Designing a minibinder against a Leuconostoc helix-turn-helix regulator

The binder covered a patch of helices and loops on a helix-turn-helix transcriptional regulator from Leuconostoc. This surface offered aromatic and aliphatic side chains, exposed loop backbone and several acidic residues. The structures and effects described here came from prediction rather than measurement, and real binding may differ.

Target sequence: MKRDFRTSSKKELLYYYANSVYNTHYGRVIAQAMIDNDYTYSEVARRAGLSDPTNVRVIVSGQRRDPYFSSIAKIATALDLTLDRFMEGDR

Starting binder, 93 residues: SSEEEREDFGLLQMKELTEPLLRQMGLADLFPFARPILEEIDKVRKELMKAKDKKERKKLRKRMRELFDKLSDRIDEAQREKKKEEEEEEEEQ

Predicted starting complex, target first:
């Protein structure tokens, strides 16, 4: 998939996170769900009951080394993610 | 009803997601802390499958949601204990 940084940098980063083999699998799945629903980090945080959109971004990008299980579970619930979706492409 | 069926499916999906998510997070060693709660969730789910009364079914769904909250809290607690142990080891060095 070709990406052009001349478009929205936030959308381009999200596509990158969704497709990067170096990202966590939950990060790729959440990123793709955000793309599919046209959600921002702010909207995901609000739906998940997280205080700061940065908490979503660092989980999606894989920057957070040790995220809490509850944070990822809340995001998955907010996005109506299913087991089938999580197992898609899992190695 | 179809709404109730969707809620029941969502609760089952959350139960099924716990082990794969822990594995993907590199926290498979924490699964033993989750197992007793997941077993209780499955027990309540089996009771829900048998229940016909709407008030009883609503109560059982609430219990399942409460157990999922307990599950998340227990796993987070185990993560915090791992961090505390790591900090103590660093201070000892």
């Amino acid at each position: 998939m070709k990406r052009d940084f001349r478009t929205s940098s936030k959308k381009e980063l999200l596509y990158y996170y969704a497709n990067s083999v170096y990202n966590t699998h939950y990060g790729r799945v959440i990123a793709q769900a955000m793309i599919d629903n046209d959600y921002t980090y702010s909207e995901v945080a609000r739906r998940a009951g997280l205080s700061d959109p940065t908490n979503v971004r660092v989980i999606v990008s894989g920057q957070r080394r040790d995220p809490y299980f509850s944070s990822i579970a809340k995001i998955a619930t907010a996005l109506d993610l299913t087991l089938d979706r999580f197992m898609e492409g899992d190695r | 009803s179809s709404e109730e069926e969707r809620e029941d499916f969502g609760l089952l999906q959350m139960k099924e997601l716990t082990e794969p998510l822990l594995r993907q997070m590199g926290l498979a060693d924490l699964f033993p802390f989750a197992r007793p709660i997941l077993e209780e969730i499955d027990k309540v789910r089996k009771e829900l499958m048998k229940a016909k009364d709407k008030k009883e079914r609503k109560k059982l769904r609430k219990r399942m949601r409460e157990l999922f909250d307990k599950l998340s809290d227990r796993i987070d607690e185990a993560q915090r204990e791992k961090k505390k142990e790591e900090e103590e080891e660093e201070e000892e060095q």

The binder's first helix lay against target residues including Y26, F69, L83 and F86, while its third ran along target D66 to S70. Each design was made from, and compared with, the best design so far. Below, target residues are marked as such; all others belong to the binder.

The first design, Q79P, replaced a third-helix glutamine that hydrogen-bonded to the backbone of target P67 and F69 and rested on target Y68. It was predicted to be deleterious. Proline made no steady contact, and R80 left target Y68 for a salt bridge with target D66. Proline cannot donate hydrogen bonds and may also have strained the helix.

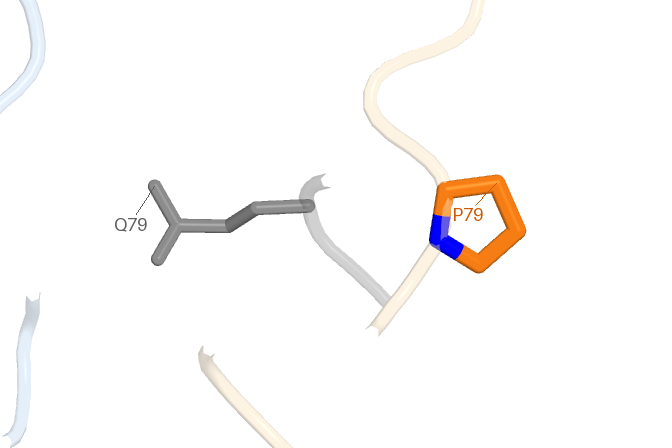
Q79P with the old binder laid onto the new pose, old side chain gray and new orange; target residues, blue in these close-ups, are too distant to appear. These views use one predicted model apiece and draw its polar contacts as dashes; a bond that most other predictions lack is treated as absent in the text.

Q79Y put an aromatic ring in place of the same backbone-binding glutamine. This design ranked lower. Tyrosine still touched target Y68 but made neither hydrogen bond, suggesting that packing could not replace an amide able to both donate and accept.

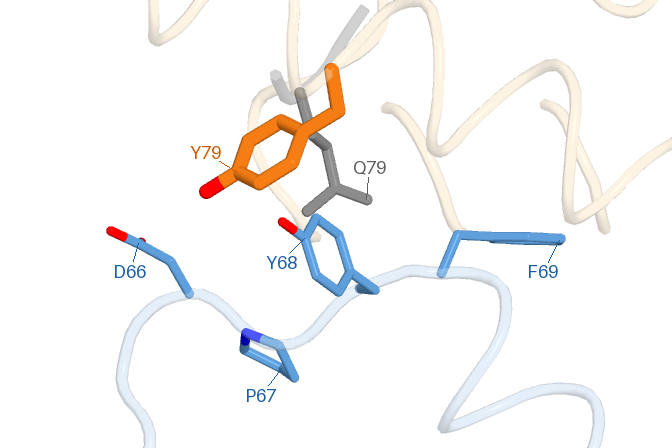
Q79Y beside target D66, P67, Y68 and F69.

T18Y enlarged a first-helix threonine that sat against target F69. The substitution was predicted to be severely damaging, and the binder could not be placed reliably. There was probably too little room for a second ring.

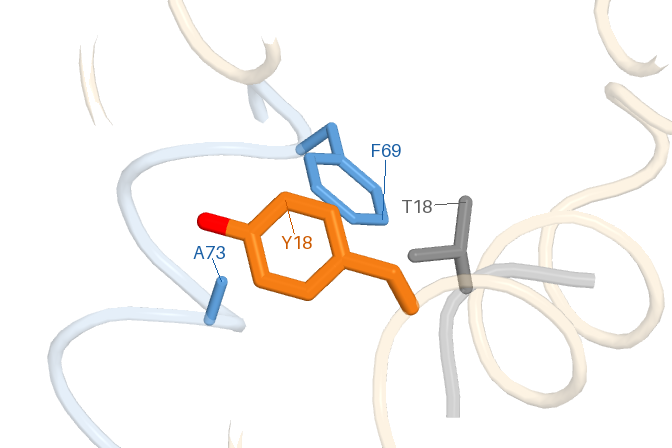
T18Y with target F69 and A73.

Q13M and D76S came together. Q13 touched target T82 and hydrogen-bonded to the backbone of target L83; D76 contacted target Y68 and S70, bonding to the backbone of target F69 and S70 and to the serine's side chain. The pair ranked far lower, with no dependable binding position. Disturbed hydrogen bonding was a possible cause, though neither change could be singled out.

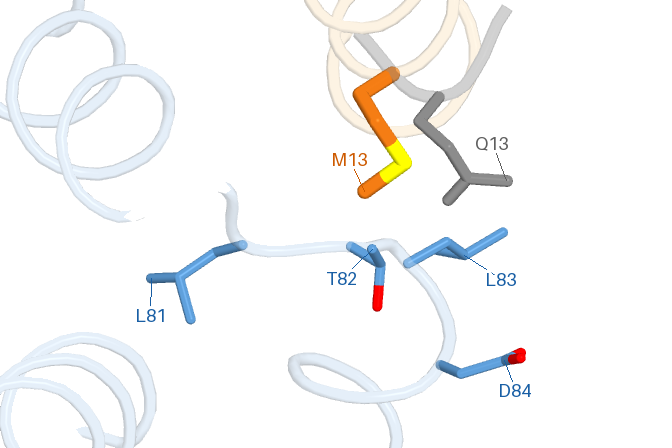
Q13M near target L81, T82, L83 and D84, with the variant laid onto the earlier pose.

The next design combined L21Y, L22K, S72D and D76Q. L21 nestled among target Y26, F69, I72 and A73, L22 touched target F69, and S72 and D76 met target S70. The set was predicted to be strongly deleterious, leaving the binder's placement uncertain. Added bulk and charge around a hydrophobic patch may have contributed.

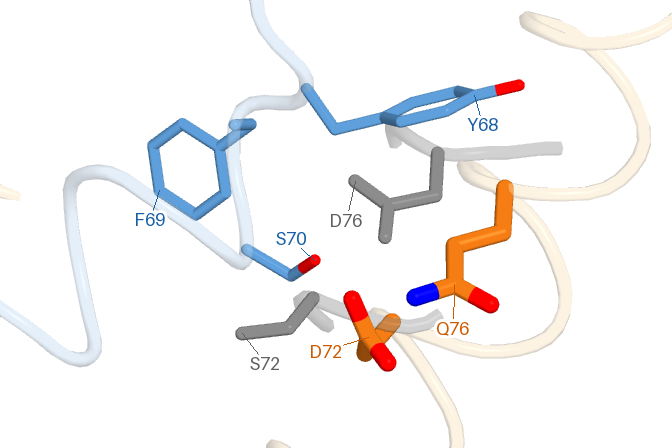
D76Q and S72D by target Y68, F69 and S70, with the variant laid onto the earlier pose.

G10V replaced a first-helix glycine with no steady target contact. It was predicted to be beneficial and became the best design so far. Valine only grazed target T77 and D80, so the gain may have come from a less flexible helix as well as from slight packing.

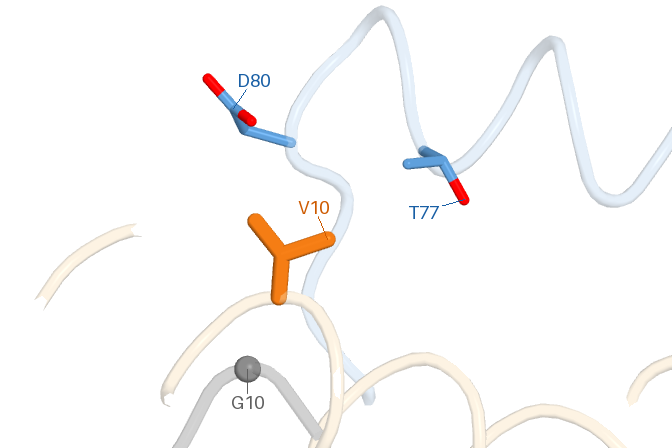
G10V next to target T77 and D80.

E16P and K83R altered a first-helix glutamate that brushed target L83 and a third-helix lysine salt-bridged to target D66. Together they ranked much lower. Proline still brushed target L83, but arginine scarcely reached target D66, and Q13 lost its backbone hydrogen bond. Those lost polar contacts may have mattered.

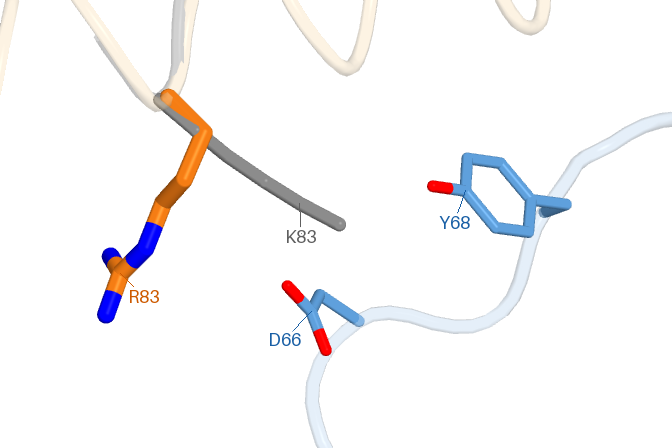
K83R with target D66 and Y68.

L17R and Q79R replaced the leucine lying on target L83 and F86 and the glutamine bonded to the target loop. The prediction was of heavy damage. R17 instead hydrogen-bonded to target A76, T77 and L81, while R79 formed a salt bridge with target D66 and kept only the backbone bond to target P67. The new polar contacts apparently did not repay the lost hydrophobic packing and bond to target F69.

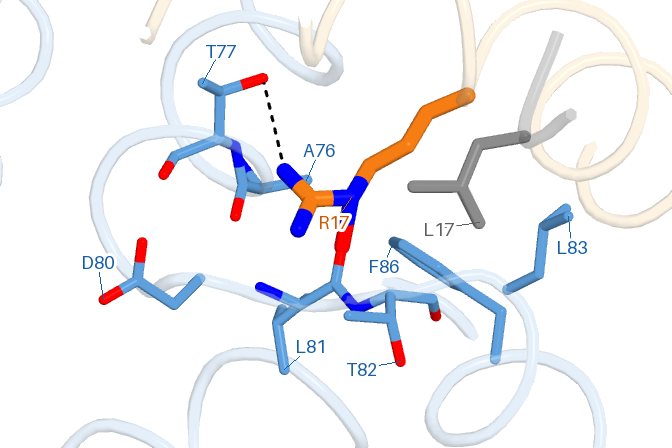
L17R among target A76, T77, D80, L81, T82, L83 and F86.

Q13R, I75F, R80A and K83Y changed residues that contacted target T82 and L83, F69, Y68 and D66, respectively. This design ranked far lower and had no trustworthy modelled arrangement. Crowding at target F69 or removal of positive charge near target D66 could have been involved.

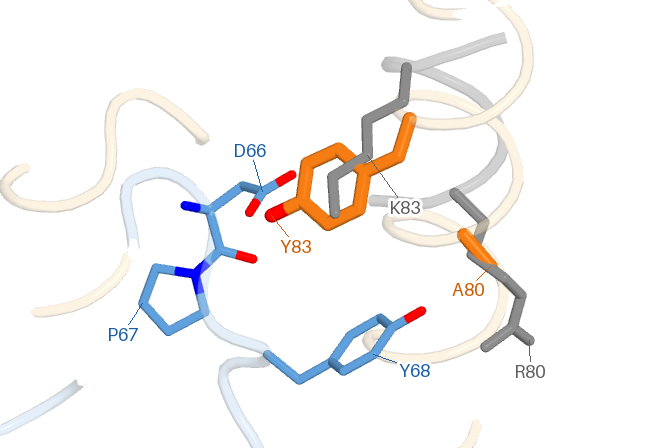
K83Y and R80A near target D66, P67 and Y68.

E3P, F9A, P20E and E47K followed. In the first helix, F9 lay on target T82 and P20 on target L83 and F86; E3 and E47 had no steady target contact. The combination was predicted to be advantageous, and all four were carried forward. Only E20 touched the target, at L83 and M87, and it sat near the like charge of target D90. Removing a mid-helix proline may have helped, but the contacts did not explain the gain.

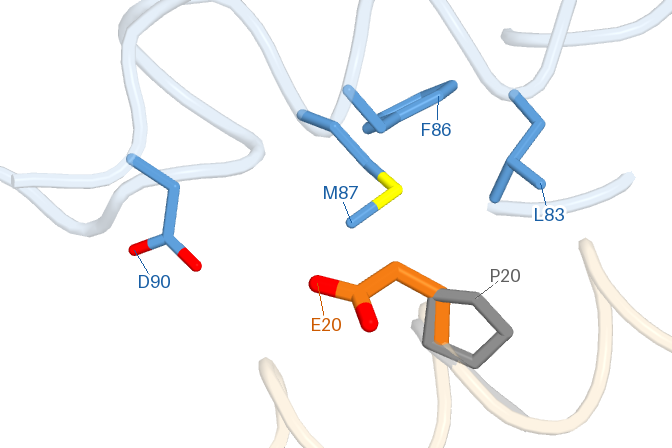
P20E with target L83, F86, M87 and D90.

M25H and R80K changed the methionine enclosed by target Y26, P67, F69 and I72 and the arginine resting on target Y68. They were predicted to be highly deleterious, and no convincing complex emerged. A rigid, polar histidine plausibly fitted that pocket less well than flexible methionine, though the lysine might have shared the blame.

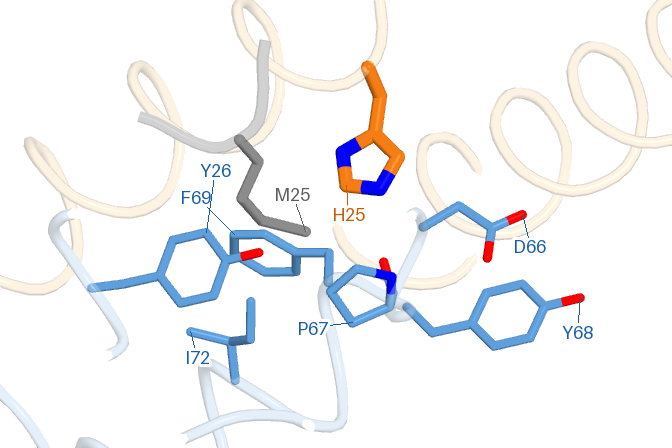
M25H amid target Y26, D66, P67, Y68, F69 and I72, with the variant laid onto the earlier pose.

L71A and K83R altered two third-helix residues: a leucine with no steady target contact and the lysine, which by now only skimmed target D66. The design ranked higher, and both substitutions were kept. R83 formed a salt bridge and a backbone hydrogen bond with target D66, and both leaned on and hydrogen-bonded to target Y68. R6 also gained a salt bridge with target D80. Arginine's broad charged group seemed to suit the loop, but it had not made these contacts alongside E16P, so context apparently mattered.

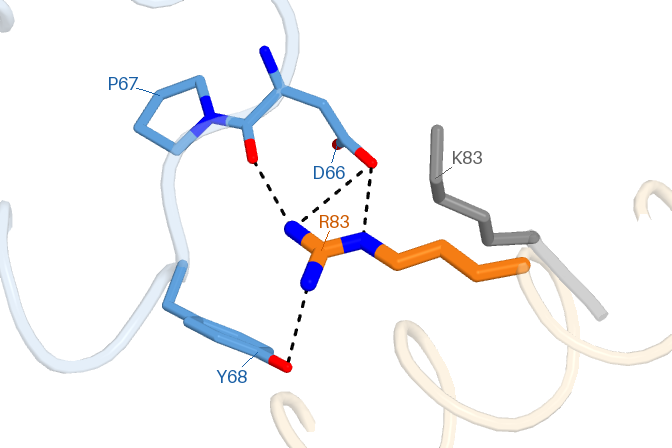
K83R beside target D66, P67 and Y68.

Next came E20V, R23K, M25R and D76I. E20 touched target L83 and M87, R23 paired with target D90, M25 filled its hydrophobic pocket, and D76 bonded to target F69 and S70. The four were predicted to be very damaging, with no reliable placement. Burying a charge at position 25 and removing hydrogen bonding at 76 were both plausible costs.

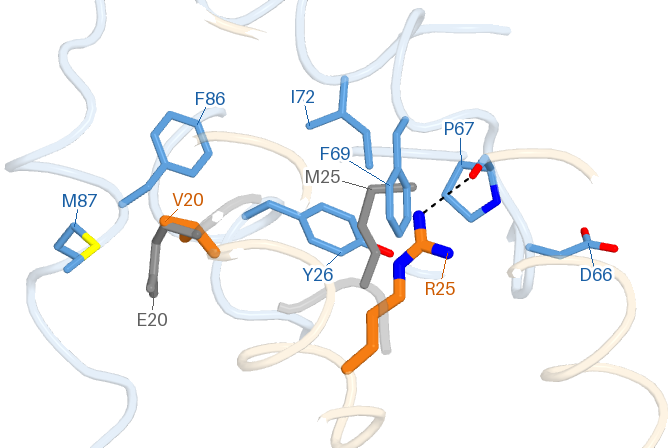
M25R and E20V with target Y26, D66, P67, F69, I72, F86 and M87.

F33A trimmed a second-helix phenylalanine that had no steady contact with the target. Predicted to be beneficial, it joined the best design so far. Alanine made no contact either, so any explanation probably lay within the binder's own fold.

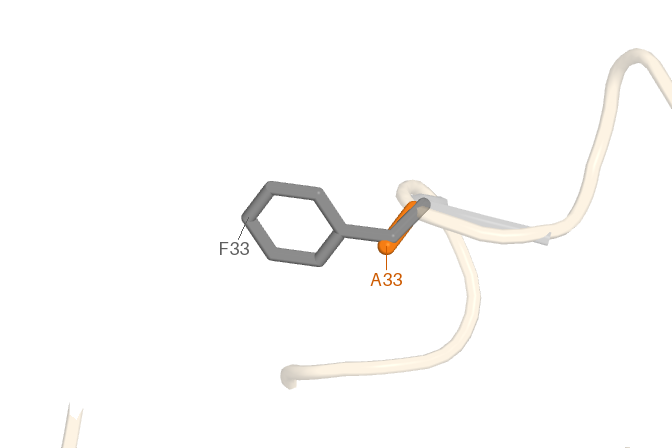
F33A, with no target residue close enough to be drawn.

E16P was then made alone, at the glutamate that brushed target L83. It was predicted to be neutral and was not kept. Proline settled against target L83, perhaps offsetting some helix strain. Its neutrality here argued against blaming it alone for the earlier result with K83R.

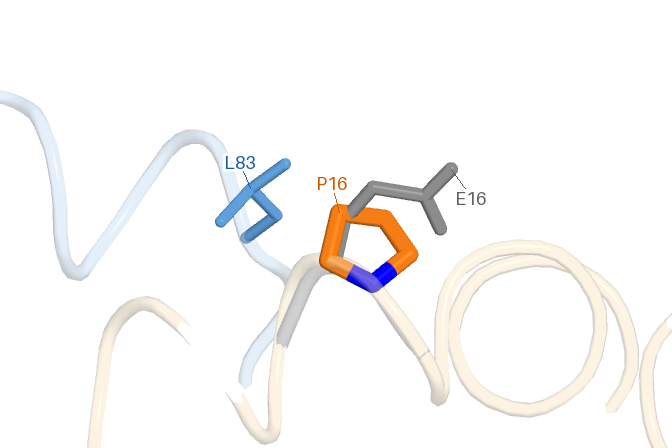
E16P against target L83.

S72W and D76S replaced the serine touching target F69 and S70 and the aspartate bonded to them. The pair ranked much lower. W72 reached further, to target A73, K74 and T77, and S76 kept the hydrogen bonds, but R6 and V10 both lost target D80. The bulky ring may have shifted the first helix away, although the aspartate's lost charge could also have counted.

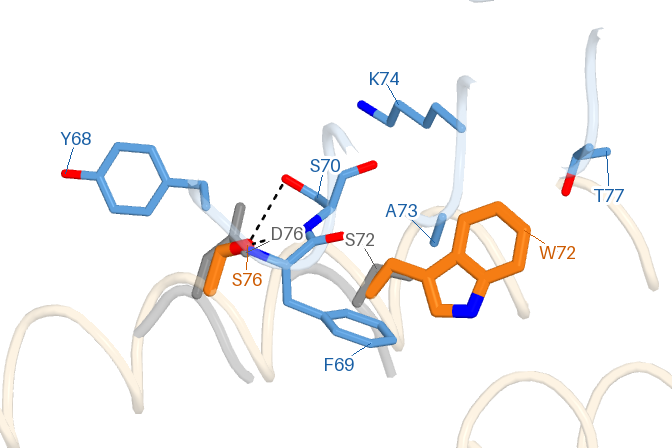
D76S and S72W with target Y68, F69, S70, A73, K74 and T77.

R35E and D69S changed charges in the second and third helices, at positions without steady target contacts. They were predicted to be tolerated, ranking about the same, and were not kept. Neither new residue engaged the target, which probably explained the small effect.

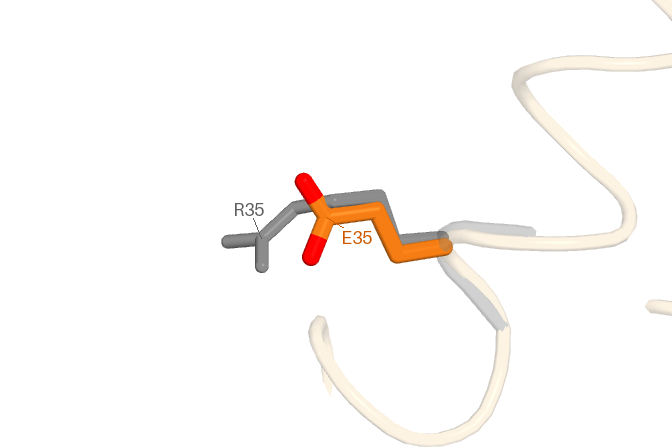
R35E, with no target residue near enough to be drawn.

The best design overall carried E3P, F9A, G10V, P20E, F33A, E47K, L71A and K83R. It ranked far higher than the start, and its interface was predicted with confidence.

Final binder: SSPEEREDAVLLQMKELTEELLRQMGLADLFPAARPILEEIDKVRKKLMKAKDKKERKKLRKRMRELFDKASDRIDEAQREKRKEEEEEEEEQ

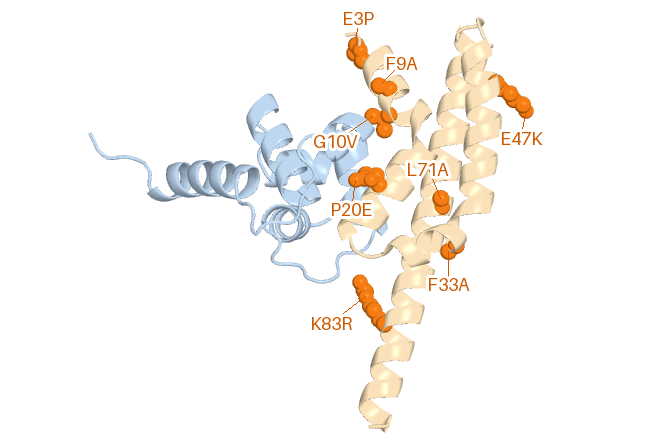
The final complex, target pale blue and binder pale orange, with side chains that differ from the start as orange spheres.

The predictions favored a hydrophobic centre with polar edges. L17, L21, L22, M25 and I75 supplied aliphatic cover for target F69, I72, F86 and Y26, with compact T18 and S72 alongside. The target loop suited glutamine at 79 and aspartate at 76 for its backbone, with R80 on target Y68. R83, R6 and R23 paired with target D66, D80 and D90, and valine was preferred to glycine at 10.

The predictions disfavored a large ring at 18 and proline or tyrosine at 79. Less certainly, because the substitutions came in groups, they argued against charged or polar groups at 17, 21, 22 and 25, bulk at 72 and 75, and replacing D76. Additional contacts were not favored when they came at the expense of existing ones.